The target is a bacterial CBS domain-containing protein.

Target sequence: MAVSKASPAIYVRDLMTHEVTSVRRNDRLSHVDDVMRLGRIRHLPVVEDDDETKLVGLVSLRDLFRGSLARALGYGTRAQQKLLDMLFVKEVMTTELITTTPDTPLVEAARLMTHRKLGCLPVVEGGKLVGILTEGDFVSLAAKG

Starting minibinder sequence: SEIELMMGAVAQAMEHAADDAQLQLDKFGGDKGSVRKIKKNYRELKAYIEYAMSALERLKAAQ

Structure prediction before any mutation:
Amino acid sequence: MAVSKASPAIYVRDLMTHEVTSVRRNDRLSHVDDVMRLGRIRHLPVVEDDDETKLVGLVSLRDLFRGSLARALGYGTRAQQKLLDMLFVKEVMTTELITTTPDTPLVEAARLMTHRKLGCLPVVEGGKLVGILTEGDFVSLAAKG
Amino acid sequence: SEIELMMGAVAQAMEHAADDAQLQLDKFGGDKGSVRKIKKNYRELKAYIEYAMSALERLKAAQ
Repeated sequence: MAVSKASPAIYVRDLMTHEVTSVRRNDRLSHVDDVMRLGRIRHLPVVEDDDETKLVGLVSLRDLFRGSLARALGYGTRAQQKLLDMLFVKEVMTTELITTTPDTPLVEAARLMTHRKLGCLPVVEGGKLVGILTEGDFVSLAAKG
Repeated sequence: SEIELMMGAVAQAMEHAADDAQLQLDKFGGDKGSVRKIKKNYRELKAYIEYAMSALERLKAAQ
């Protein structure tokens, strides 16, 4: 039953997560791994160390496992953990960001995510990070109908 | 249509859930307890996404 009447979501702000969990560019990847596991989060906005509204990157679960982390898989779990302890977020984050705004129509955000194959859209307003929209949000919206 | 755009996003979530589960199996596949948890979590997530897709399919069919 429908993109439904119980809580109509027309704009990004209607579905986005408003209390954004983020990490800092100089955090260790082991911290990111902990945050993603505890929160069941697959994407985290990366912000400046001294300004949580200043978006500087995005890190994903796939970023943790791709590249140099894939080589650690051959050395066992302990070696993987040591690698996560040694690397900084800024060394693996993507900095070529695609973002959206709170007043973007939700269907246009869905189009952007599928066209660009994005699991996540940071939401920016007035140069500040104000939210995050994910594939999981669309799944949840559809499931409520 | 709006329903089809939402279906696209949900379908992408399914693909990414499978890929993420495989990455976790590659990372933790030597530990039987971890493998069991990863597979269980994936099955639950897949079922939830399939339920969401089914809801969208029913809505599209009602148009």

Every structure here is predicted, and every binding outcome is inferred from those structures rather than measured.

Our first trial is K27F, in the binder's first helix. The starting design cannot be placed reliably on the target, so we have no contacts for K27. The variant is predicted to bind far more tightly and becomes the working design. F27 lies against the target's F65, S68, A72, Q80 and L84, with a backbone hydrogen bond to Q80. An aromatic ring probably suits this largely nonpolar patch better than a charge does.

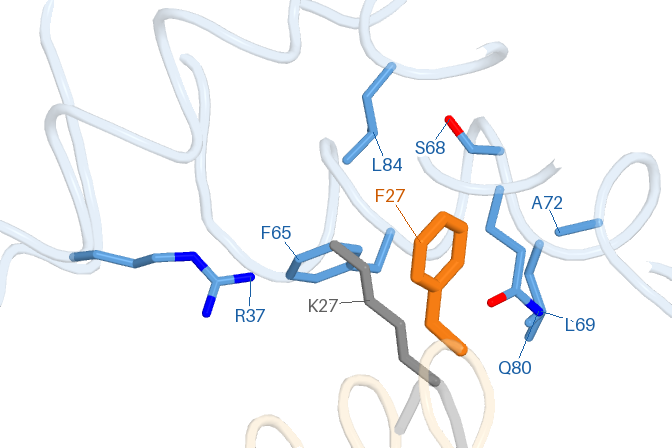
K27F, with the old side chain gray, the new one orange, and target residues including F65, Q80 and L84 blue. Throughout, dashed lines are the polar contacts of just the one model drawn; some don't hold up in repeat predictions, and the text doesn't count them.

Next is E2F, at the start of that helix, where E2 rests on the target's V107. The substitution is predicted to be beneficial, and we keep it. F2 reaches L106 as well as V107, likely covering more hydrophobic surface.

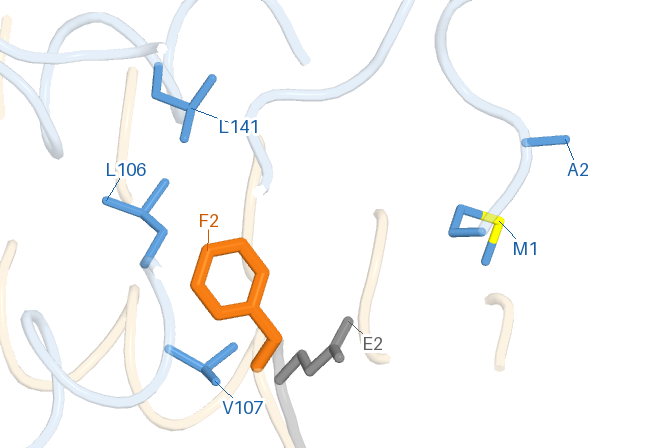
E2F, with target residues including L106 and V107.

D20Q changes a first-helix residue that contacts the target's L61 and forms salt bridges with its R42 and R62. This variant is predicted to bind far more weakly, so D20 stays. Q20 still touches R42 and L61, but both salt bridges vanish, suggesting that the negative charge is what matters.

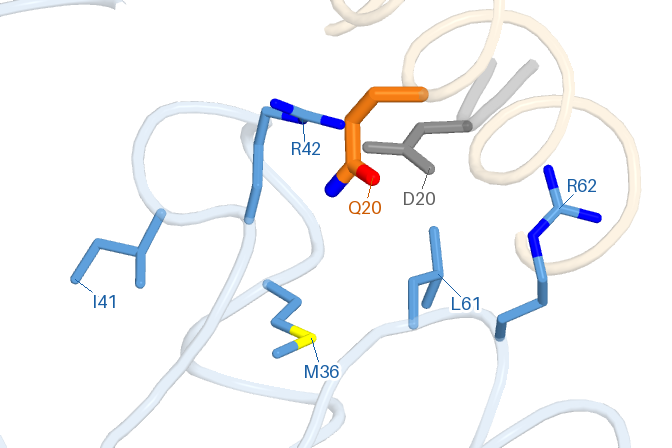
D20Q near the target's R42, L61 and R62.

In the second helix we try A55V/K60H. A55 grazes the target's A142, while K60 has no lasting contact. The pair is predicted to be neutral and is not kept. V55 only brushes A142 and G145, and H60 stays free, so both seem peripheral.

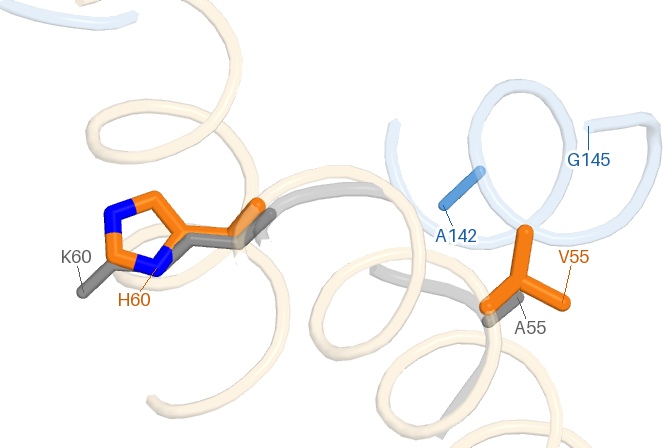
A55V/K60H, with the target's A142 and G145.

I49H, also in the second helix, replaces a side chain resting on the target's V139. It is predicted to be deleterious, and I49 remains. H49 still meets V139, but a polar ring is probably a poorer partner for valine. Elsewhere, the binder's D20 loses its salt bridge to R62, and its A52 loses contact with A142.

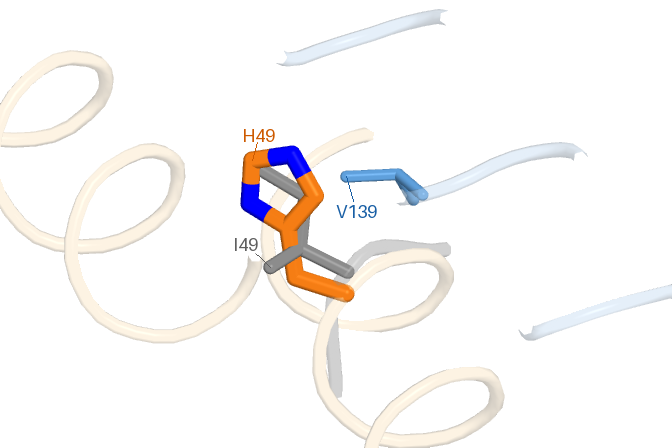
I49H beside the target's V139.

One turn along comes A52G, where A52 nestles against the target's V139, A142 and A143. The variant is predicted to bind far more weakly, so we retain alanine. G52 hardly reaches those residues, and a new hydrogen bond from the binder's Y48 to S140 does not compensate. Removing the methyl group likely leaves a gap, and glycine may also loosen the helix.

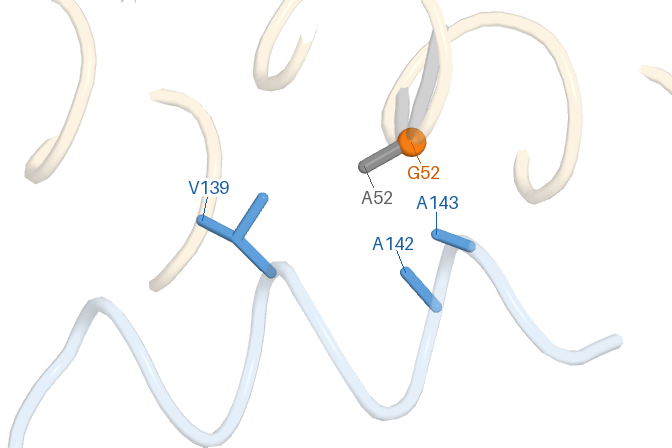
A52G facing the target's V139, A142 and A143.

F27I/E44Q alters both helices. In the working design, F27 contacts the target's F65, Q80 and L84, and E44 forms a salt bridge with its R40. Together the substitutions are predicted to be deleterious, and we drop them. I27 holds only F65, Q44 has no stable partner, and the binder's Q24 leaves L61. Lost packing, lost charge pairing or both could be responsible.

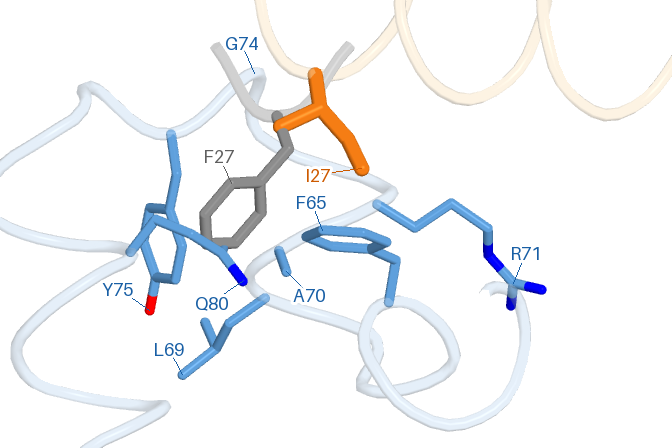
F27I, with target residues including F65 and Q80.

Now take D19A, in the first helix, where D19 just brushes the target's R62. The variant is predicted to bind about as tightly, and the working design stands. A19 makes no regular contact, and the binder's L5 slips off V107. Unlike its neighbor D20, this aspartate appears to contribute little.

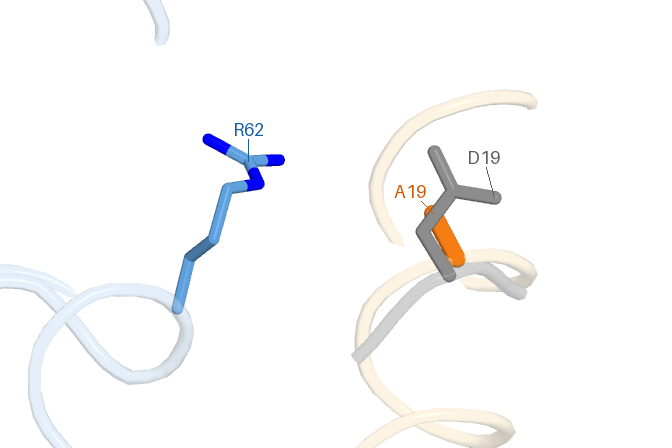
D19A near the target's R62.

In Q24K/Y48F, the first-helix Q24 starts against the target's L61 and F65, and the second-helix Y48 against its V139 and A143. This pair is predicted to be strongly deleterious and is set aside. The binder no longer has a reliable placement, so we cannot read new contacts. A charge beside nonpolar residues or the missing hydroxyl might be to blame, but the trial cannot separate them.

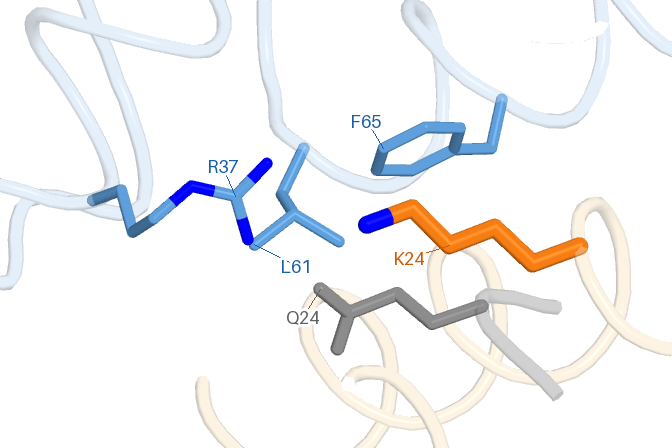
Q24K laid onto the working design's pose, with the target's R37, L61 and F65.

Y48I changes only the tyrosine lying across the target's V139 and A143. The result is predicted to bind more weakly, so Y48 stays. I48 merely skims V139, probably because a shorter, branched side chain cannot span the surface that the ring covers.

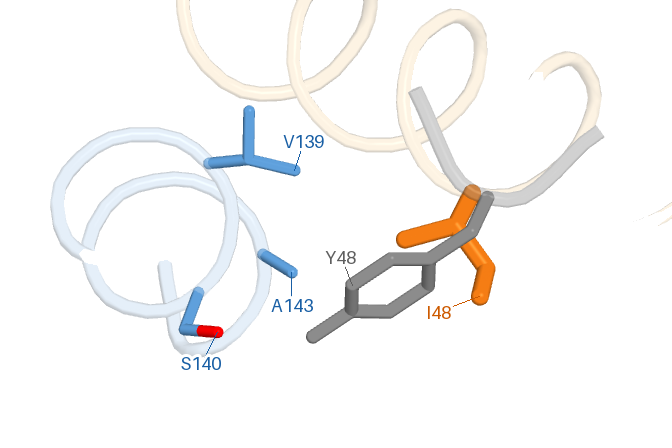
Y48I, with the target's V139, S140 and A143.

Back in the first helix, L5Y replaces a leucine touching the target's V107 and R111. It is predicted to be deleterious, and we keep L5. Y5 has the same partners, so its own contacts do not explain the result. The binder's D20 loses its salt bridge to R62, perhaps because the larger ring shifts the helix.

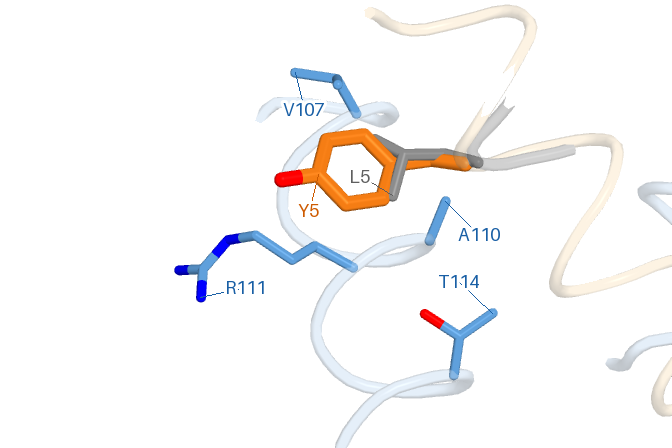
L5Y among the target's V107, A110, R111 and T114.

E57K reverses a second-helix charge that has no persistent contact with the target. The substitution is predicted to be neutral and is not carried forward. K57 finds no partner either, which likely explains the indifference.

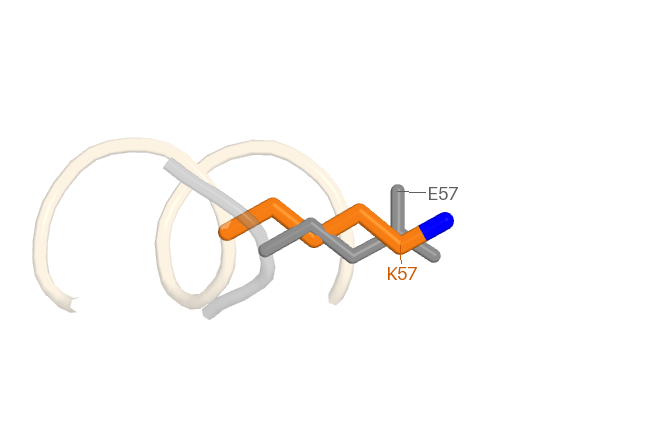
E57K, with no target residue near enough to draw.

With Q24L we return to the glutamine against the target's L61 and F65. This variant is predicted to bind more weakly, and Q24 remains. L24 touches both residues, and the binder's L23 gains contact with F65, so the contacts offer no clear reason. Nonpolar neighbors evidently do not guarantee that a nonpolar substitution helps.

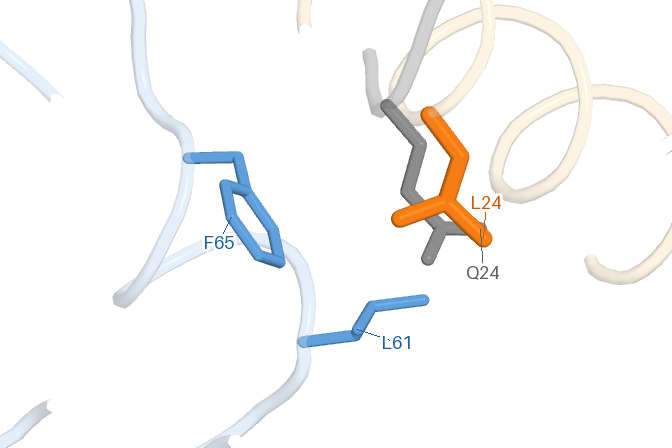
Q24L beside the target's L61 and F65.

Q63T sits at the binder's C-terminal tip, where Q63 grazes the target's M1. It is predicted to be neutral, leaving the working design as it is. T63 loses that faint contact, which presumably counts for little.

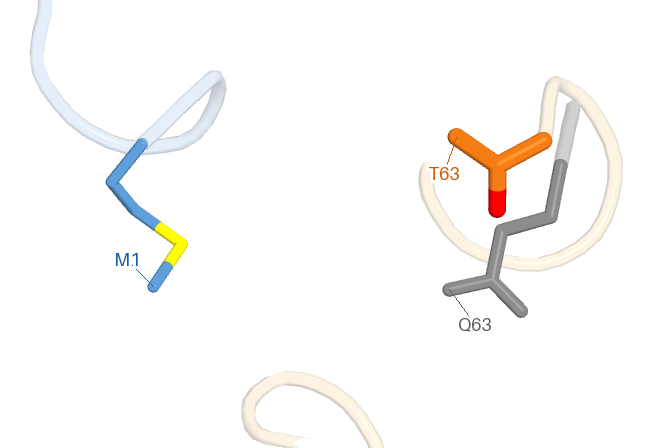
Q63T near the target's M1.

Consider A9I/S34R. In the first helix, A9 touches the target's F138; in the second, S34 has no regular partner. This variant is predicted to bind more tightly and becomes the working design. I9 reaches the target's A110, T114, E135 and F138. R34 forms a salt bridge with the target's D33 and lies against its R37, despite their like charges. The binder's L5 and Y48 pick up A110 and S140 respectively, while D20 loses its bridge to R62. Fuller packing, the new charge pair or both may account for the gain.

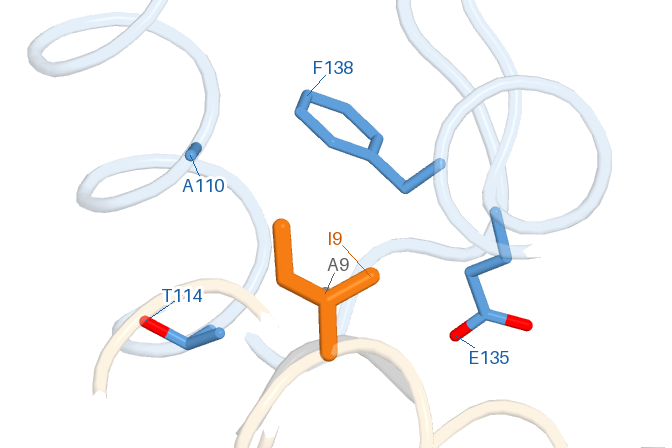
A9I among the target's A110, T114, E135 and F138.

L23E/L45D puts an acid on each helix, where L23 leans on the target's R62 and L45 lightly touches its R42. The pair is predicted to be neutral, and both leucines stay. E23 only skims the target's F65, R66 and G67, while D45 forms a salt bridge with its R40, against which the binder's N41 now also packs. Gains and losses may cancel, or both may be small.

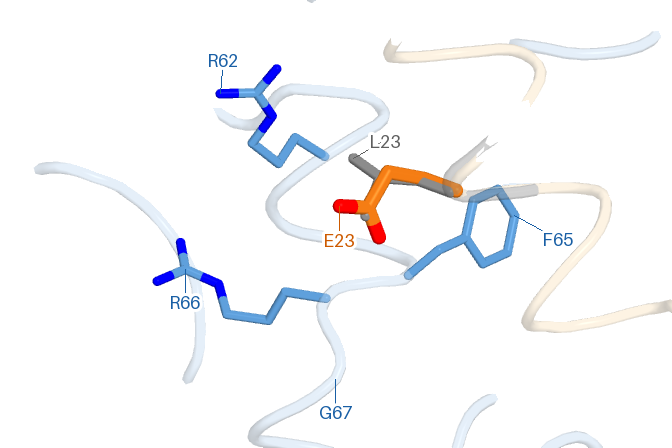
L23E, with the target's R62, F65, R66 and G67.

The best design of the series therefore carries E2F/A9I/K27F/S34R. It has a confidently modelled interface and is predicted to bind far more tightly than the start.

Final sequence: SFIELMMGIVAQAMEHAADDAQLQLDFFGGDKGRVRKIKKNYRELKAYIEYAMSALERLKAAQ

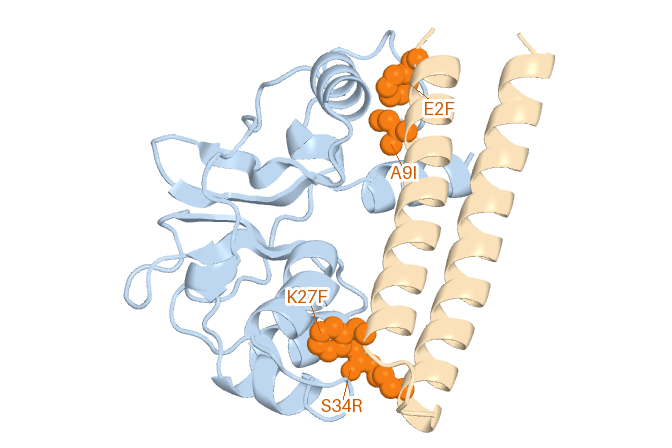
The final complex, with the target pale blue, the binder pale orange, and side chains that differ from the start as orange spheres.

So what does this target want? Along the binder's first helix, the predictions favor phenylalanine at 27 for the target's F65, Q80 and L84, and phenylalanine at 2 and leucine at 5 around its V107. They prefer glutamine to leucine at 24, and strongly favor a negative charge at 20. That charge pairs with the target's R42, while its second bridge, to R62, appears dispensable.

Along the second helix, they favor tyrosine at 48, isoleucine at 49 and alanine at 52, together covering the target's V139, A142 and A143. Isoleucine at 9 and arginine at 34 are supported only as a pair, and the acid at 44, facing the target's R40, is never tested alone.

The predictions argue against neutralizing position 20, shrinking 48 or 52, placing histidine at 49 or enlarging 5 to tyrosine. At the fringe of the interface or beyond it, the substitutions tried at 19, 55, 57, 60 and 63 make little predicted difference.